Researcher: The target is a putative restriction endonuclease domain-containing protein from Salinibacter: MGRGRLGLSICEAAAMEERGAMNRARDRRPFEQRGILYLHRLFSSPLPYPRLVPDAMPTTKTHAEEHQEQWQEIVADPILRDLPYKVETNHRGQIVLSPHTTHHARQQKRIQETLDALLDAGEAFSEWPIATAGGTKQADVIWASETRFENMEETGEPPTLAPEVCVEVMSASNDWDEMEEKIALYRDAGADEVWVVDETGRVHFFADEELEQSDRAPDFPDTL

The starting binder is a nanobody: EVQLVESGGGVVQPGGSLRLSCAASGFTISDYLTYWYRQAAGIERELIAAISISGITYYVDSVKGRFTISRDNSENTMYLQMNSLRAEDTGLYYCARLNPGPRIIIGDDDDISWGQGTLVTVSS

Structure prediction before any mutation:
């Protein structure tokens, strides 16, 4: 029922982030800011609104590549690893924490095992990081072909190229606006299909639009 | 009700020492990531030290070696021992806790519980 519209939030978020990255952050020495990145960002700066840096100086990096680079510092922080949360970033590069639940973990395992049972020449994994234009996301379950894994490795760590199939399992902490944003981000990153398992256990399959069944795995059940 | 109450601030000469306390009520301090921040006049609050659930400590470079964060779980209290104080350490010192929640954005004020602050003045 809470399904939103694909695509809109990505375009607006990306445009706002471009304008917001304009001034004075570039004047700070990267070492000092990076040396305390997470903990410095717990409270150190205003929201990332336009700093007065002209857009006339484009970088050679995409937004996804900027999030990829930031991710290396985030995963290295022992304080964040000590927290009982899944870590992601949003389009502003802010750290977003979501709690793990046992229901969510069981659903991820079931999906992973079913994908591995139904599909050949590839493999499923849980909690796979993807650097998207709107932040680094950890897809709850992915499946990728052997060729796609090779291509993903060529894009860096975490990859900026998505697996063919990305699956999100909703919890009470998510809503459909967040799912629509992730669907669009994974599709833009190259996923063929994005699936959402809602709170009732129904599986929704998305390509350019919602499908009645997966094209890749037509025998995957539409209810878990 | 979650409360954090700082104490121990005051006036001290350069080179001196102070010990700040953060008494927690409404939660068990060792179950949460907790921090010390300071705010000098005209500057945004800055993180200066943190202690994780398992006891991993963090310090910004400007206080490393001079300040020590610790906690006493039996008193439900976090401490900041400040040695070799300098004029630039003058400011309002806050303790803080990361709030639990279904979706936490670090740097969002709604996701952090703050104390009222205790003033430290380092002056000759």
């Amino acid at each position: 029922m809470g399904r939103g519209r694909l695509g809109l939030s990505i375009c607006e978020a990306a445009a706002m982030e471009e304008r917001g990255a304009m001034n004075r952050a570039r004047d700070r020495r990267p070492f000092e800011q990076r040396g305390i990145l997470y903990l410095h960002r717990l409270f150190s700066s205003p929201l990332p609104y336009p700093r007065l840096v002209p857009d006339a100086m484009p970088t050679t990096k995409t937004h996804a590549e900027e999030h990829q680079e930031q991710w290396q510092e985030i995963v290295a922080d022992p304080i964040l690893r000590d927290l009982p949360y899944k870590v992601e970033t949003n389009h502003r590069g802010q750290i977003v924490l979501s709690p793990h639940t046992t229901h969510h973990a069981r659903q991820q395992k079931r999906i992973q095992e079913t994908l591995d049972a139904l599909l050949d020449a590839g493999e499923a994994f849980s909690e796979w990081p993807i650097a998207t234009a709107g932040g680094t996301k950890q897809a709850d379950v992915i499946w990728a072909s052997e060729t796609r894994f090779e291509n993903m490795e060529e894009t860096g760590e975490p990859p900026t190229l998505a697996p063919e199939v990305c699956v999100e399992v909703m919890s009470a902490s998510n809503d459909w606006d967040e799912m629509e944003e992730k669907i669009a981000l994974y599709r833009d990153a190259g996923a063929d299909e994005v699936w959402v398992v809602d709170e009732t256990g129904r599986v929704h399959f998305f390509a350019d639009e919602e499908l009645e069944q997966s094209d890749r795995a037509p025998d995957f059940p539409d209810t878990l | 009700e979650v409360q954090l109450v700082e104490s121990g601030g005051g006036v001290v000469q350069p080179g001196g020492s102070l010990r700040l306390s953060c008494a927690a009520s409404g939660f068990t301090i060792s179950d949460y990531l907790t921090y010390w921040y300071r705010q000098a006049a005209g500057i945004e609050r800055e993180l200066i030290a943190a202690i994780s659930i398992s006891g991993i400590t963090y310090y910004v470079d400007s206080v490393k070696g001079r300040f020590t964060i610790s906690r006493d779980n039996s008193e439900n209290t976090m401490y900041l021992q400040m040695n070799s104080l300098r004029a630039e350490d003058t400011g309002l010192y806050y303790c803080a806790r990361l709030n639990p929640g279904p979706r936490i954005i670090i740097g969002d004020d709604d996701d952090i519980s703050w104390g009222q602050g205790t003033l430290v003045t380092v002056s000759s």

Where do they meet?

Modeller: The binder's CDR1 and CDR2 loops cover target I79, D82 and L83, while CDR3 pairs with the target strand running from Q94 to S98. Numbering is sequential along each chain, not by an antibody scheme. All structures and binding changes here come from computed predictions of each variant's interface, not from measurement.

Researcher: The first round changes binder I to S at position 105, a CDR3 residue resting against target Q94. Will the target be bound less tightly?

Modeller: Yes, far less tightly by prediction, so the start remains the running best. The variant has no reliable placement, but small, polar serine probably cannot replace isoleucine's packing or its preference for a strand conformation.

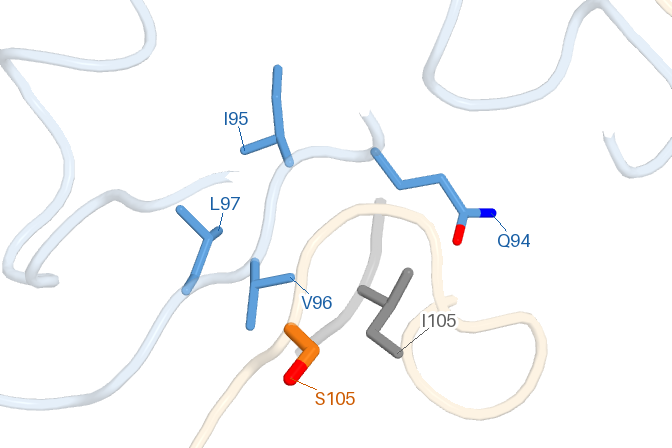
I to S at position 105 is overlaid on the earlier pose, old side chain gray and new orange, with target Q94 to L97 blue. Here and below, any dashes link polar atoms that lie close in one sampled model; the text follows the consensus of the predictions, so the two can differ.

Researcher: Binder G101 in CDR3 only grazes target Y85 and P99. Does G to M at position 101 make a better binder?

Modeller: No, it is predicted to be poorer, and glycine stays. The new contacts are uncertain; the loop may need glycine's flexibility or lack room for methionine.

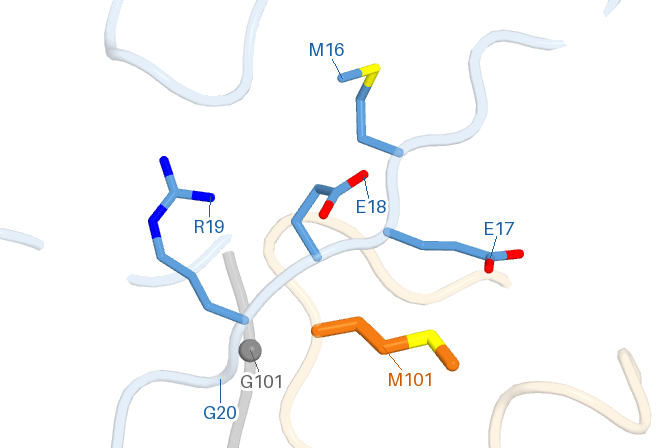
G to M at position 101 is shown with target M16 to G20.

Researcher: Binder P102 touches target S173, and binder R103 lies against V96 and forms a salt bridge with E178. How would P to L at position 102 with R to G at position 103 change engagement?

Modeller: It greatly weakens predicted engagement, and both are dropped. No dependable pose emerges. Losing proline and gaining glycine could loosen the loop, but their effects cannot be separated.

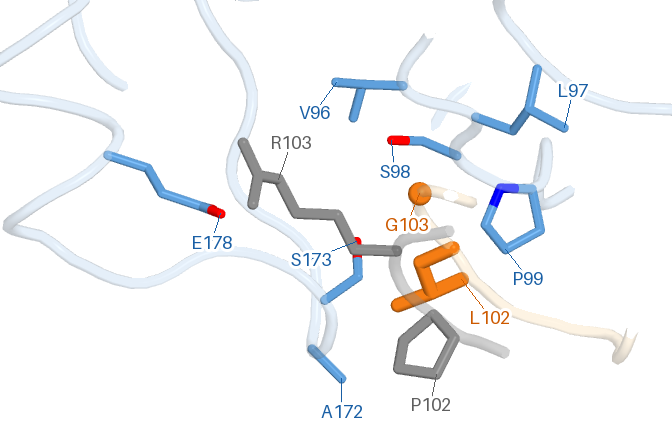
P to L at position 102 and R to G at position 103 are overlaid near target V96, S173 and E178.

Researcher: Binder L33 in CDR1 sits against target I79 and L83. True or false: L to I at position 33, with R to N at position 103 by target E178, would favor binding.

Modeller: False; the pair is expected to disfavor binding strongly and is discarded. Its placement is unresolved. Isoleucine's branching could fit the hydrophobic patch badly, though the shorter asparagine may also contribute.

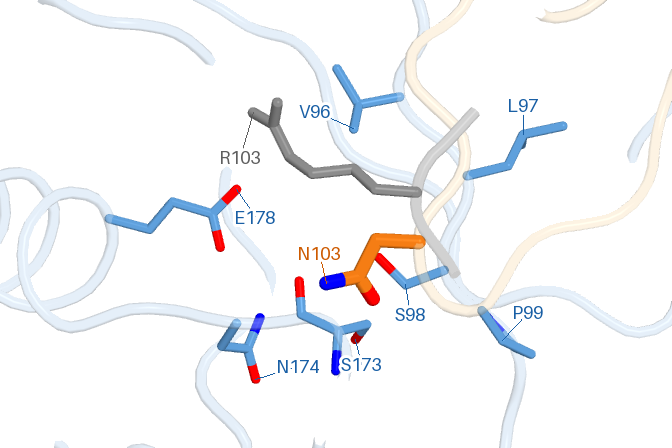
R to N at position 103 is overlaid near target V96, S173 and E178.

Researcher: Binder I53 in CDR2 hydrogen-bonds through its backbone to target D82. Binder I104 contacts target Y85 and L97 and pairs with the L97 backbone. Will I to V at position 53 plus I to M at position 104 loosen binding?

Modeller: Yes, predicted binding is weaker, so neither is kept. Without a trustworthy pose, I can only suggest that flexible methionine supports the strand less well; valine could matter too.

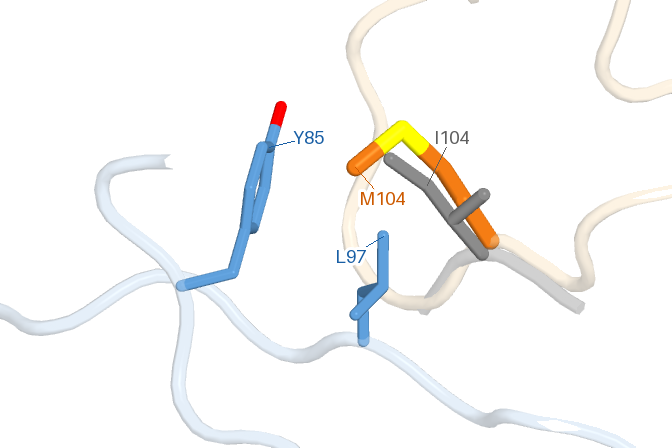
I to M at position 104 is overlaid beside target Y85 and L97.

Researcher: Returning to the binder residues facing target I79 and E178, does L to W at position 33 with R to E at position 103 beat the running best?

Modeller: No, it is a far poorer binder in the prediction, with no settled pose, and the start stands. Tryptophan may be too bulky for the patch, but this round cannot apportion the loss.

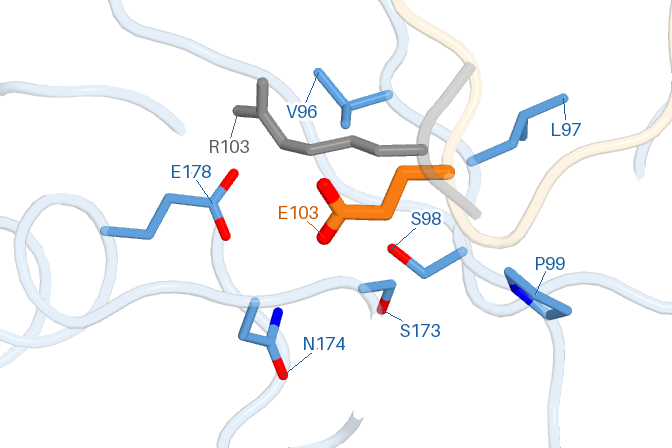
R to E at position 103 is overlaid near target V96, S98 and E178.

Researcher: Binder Y58 in CDR2 touches target I36, and I53 has its backbone bond to target D82. How would I to L at position 53 with Y to F at position 58 affect engagement?

Modeller: It strengthens modelled engagement and becomes the running best. In a shifted pose, L53 keeps the bond and reaches target P84, F58 meets target L39, and binder L47 gains contact with target F43. Better hydrophobic packing is a plausible reason, credited to the pair.

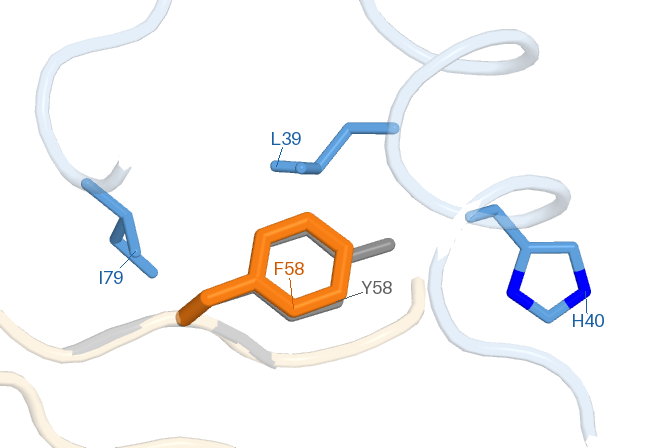
Y to F at position 58 is shown in the new pose with target L39, H40 and I79.

Researcher: Binder G107 in CDR3 just brushes target L42, P46 and Y49. True or false: G to L at position 107 would favor binding.

Modeller: True, as computed, and it is carried forward. Leucine settles against target I36, probably supplying packing that glycine cannot. The binder shifts, and its R103, D108 and D111 form salt bridges with target D27, R29 and R26 respectively, while its framework Y37 and E44 leave target F43 and P46.

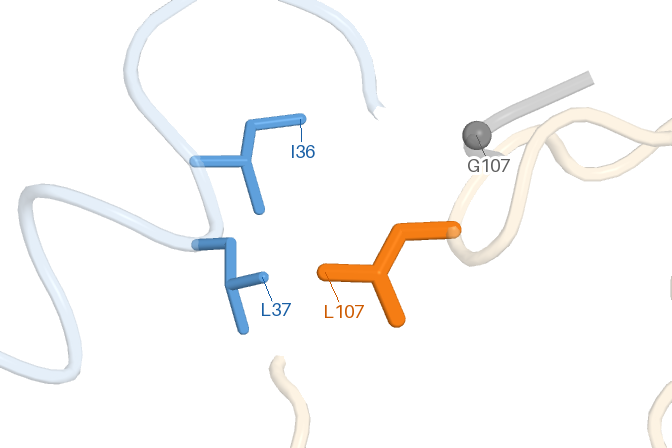
G to L at position 107 is shown in the new pose with target I36 and L37.

Researcher: Binder S52 in CDR2 nestles against target I79 and hydrogen-bonds to D82. Will binding be looser after S to I at position 52 plus L to E at position 107, the residue on target I36?

Modeller: Yes, much looser by prediction, so both are rejected. The geometry is uncertain. Isoleucine lacks serine's bonding hydroxyl, and glutamate brings charge to a hydrophobic contact; either could be responsible.

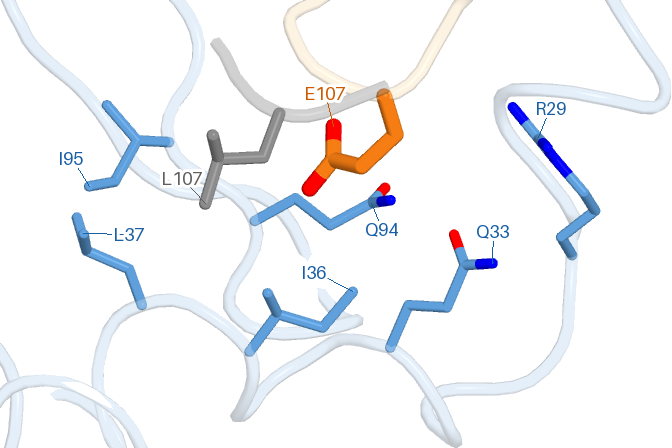
L to E at position 107 is overlaid near target R29, Q33 and I36.

Researcher: Binder I56 in CDR2 covers target P78, I79 and D82, and binder D111 pairs with target R26. Is the version with I to Q at position 56 and D to E at position 111 better?

Modeller: No, it is predicted to be much poorer, and the running best holds. It cannot be placed confidently. Polar glutamine may suit that largely nonpolar surface badly, although the longer acid is not cleared.

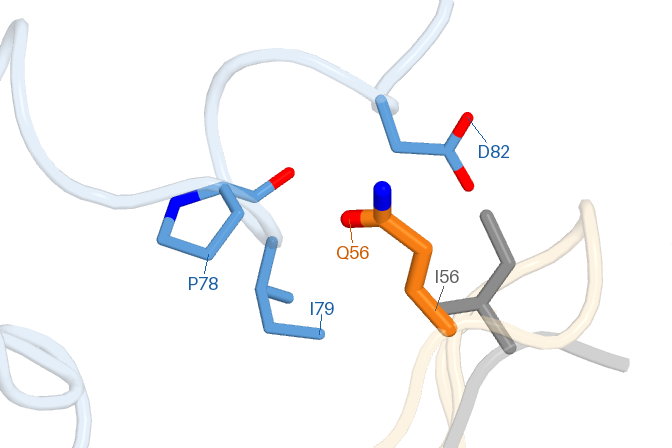
I to Q at position 56 is shown with target P78, I79 and D82.

Researcher: Binder L53 still bonds to target D82, while binder I106 touches target I95 and L97 and pairs with the I95 backbone. How would L to P at position 53 with I to L at position 106 change engagement?

Modeller: Predicted engagement strengthens, giving a new running best. P53 trades the backbone bond for contact with target L83, and L106 keeps both interactions with I95 but leaves L97. The pose moves, losing the salt bridges to target D27, R29 and R26. These contacts do not explain the gain, though proline might stiffen CDR2 usefully.

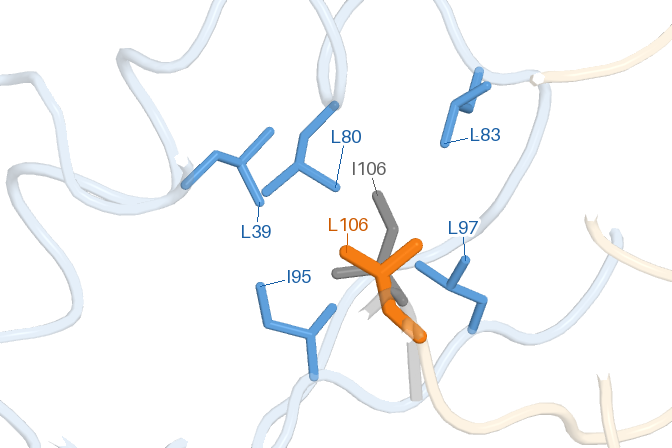
I to L at position 106 is shown with target L39, L80, L83, I95 and L97.

Researcher: Binder R103 retains target V96 and its bridge to E178, while binder D111 has no stable partner. True or false: R to E at position 103 with D to Y at position 111 would favor binding.

Modeller: False; computed binding is about the same, so neither is adopted. With the pose adjusted, E103 still lies on V96 despite the like charge of E178 nearby, and Y111 finds no lasting contact. The salt bridge therefore seems dispensable. Tryptophan also becomes the likelier culprit in the earlier pairing with E103, though the background differed.

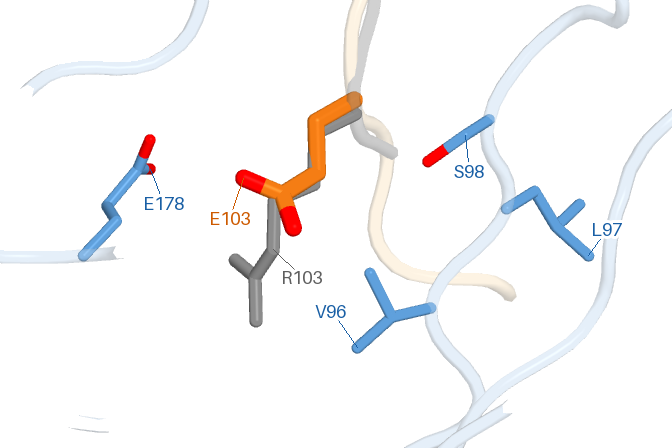
R to E at position 103 is shown in the new pose with target V96 and E178.

Researcher: Binder F58 now leans on target L39 and H40. Will the target be held less tightly after F to V at position 58?

Modeller: No, about equally tightly in the prediction, and phenylalanine stays. The binder resettles with V58 against target I79 and its framework V60 against target H40, which may compensate for the missing ring.

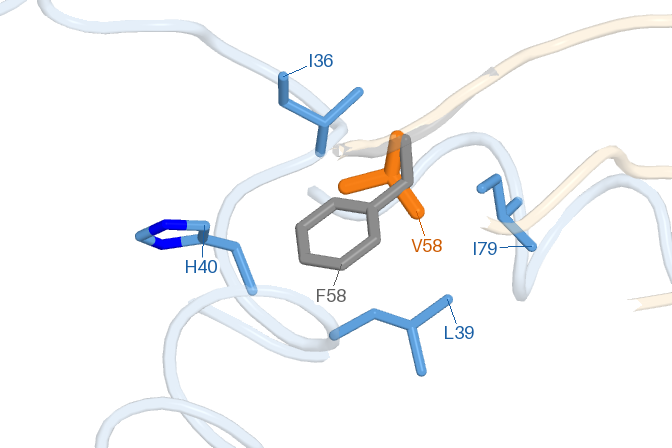
F to V at position 58 is shown in the new pose with target L39, H40 and I79.

Researcher: In CDR3, binder N99 skims target Y85, and binder D108 has no persistent contact. Does N to S at position 99 with D to K at position 108 improve on the running best?

Modeller: No, it is expected to bind far more poorly and is set aside. There is no reliable pose, and the old contacts do not account for the loss. Loop shape or the charge reversal might.

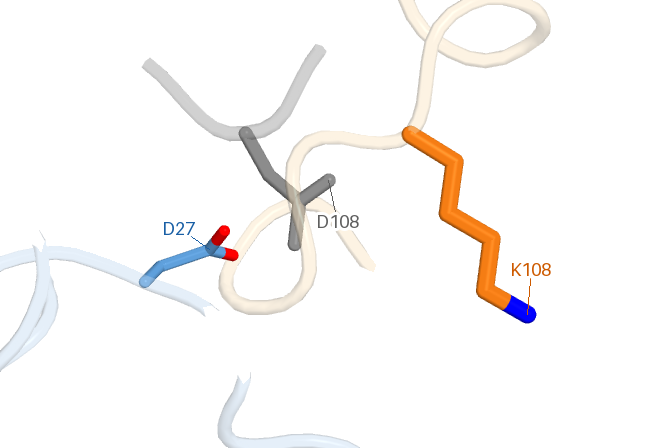
D to K at position 108 is overlaid near target D27.

Researcher: Binder L33 remains on target I79 and L83, and binder L98 in CDR3 hardly reaches target L97. How would L to F at position 33 with L to Y at position 98 alter engagement?

Modeller: It sharply weakens predicted engagement, so both leucines stay. No clear placement results, but either aromatic ring could crowd the interface or distort the loops.

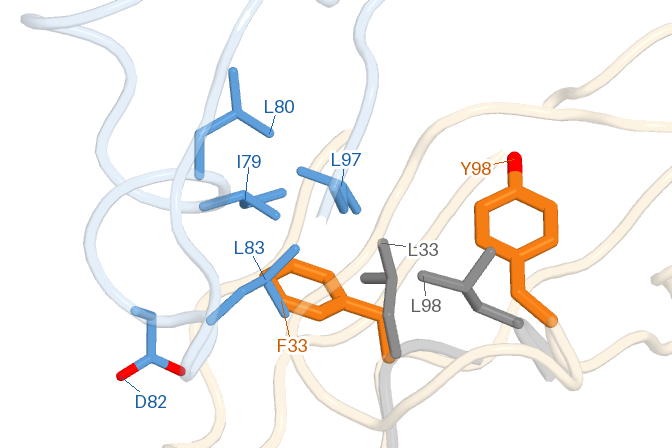
L to F at position 33 and L to Y at position 98 are overlaid near target I79, L83 and L97.

Researcher: Which design is best overall?

Modeller: The one carrying P53, F58, L106 and L107, predicted to bind far better than the start, with a confidently modelled interface: EVQLVESGGGVVQPGGSLRLSCAASGFTISDYLTYWYRQAAGIERELIAAISPSGITFYVDSVKGRFTISRDNSENTMYLQMNSLRAEDTGLYYCARLNPGPRIILLDDDDISWGQGTLVTVSS

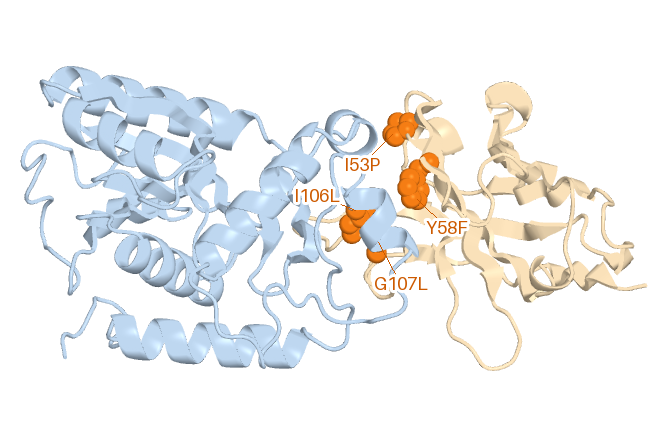
The whole final complex shows the target pale blue, the binder pale orange and side chains differing from the start as orange spheres.

Researcher: What does this target want from a binder?

Modeller: The predictions favor a hydrophobic CDR3 strand, with binder I104 and L106 pairing with the backbones of target L97 and I95, and I105 against Q94. Single substitutions support isoleucine over serine at 105, glycine over methionine at 101, and leucine over glycine at 107. Binder P102 meets target S173, and position 103 seems to need reach to target V96 more than positive charge.

Around target I79 and L83, they favor compact nonpolar residues, binder L33, P53 and I56, with S52 and S54 offering hydroxyls to target D82. Binder F58, V60 and D61 cover the target helix bearing L39, H40 and F43, and position 58 also accepts valine.

They disfavor variants that replace binder L33 or S52, put polar residues at 56 or 107, loosen 102 and 103, or change 99 and 108 together. Those warnings all come from paired substitutions, so the blame on any one position is tentative.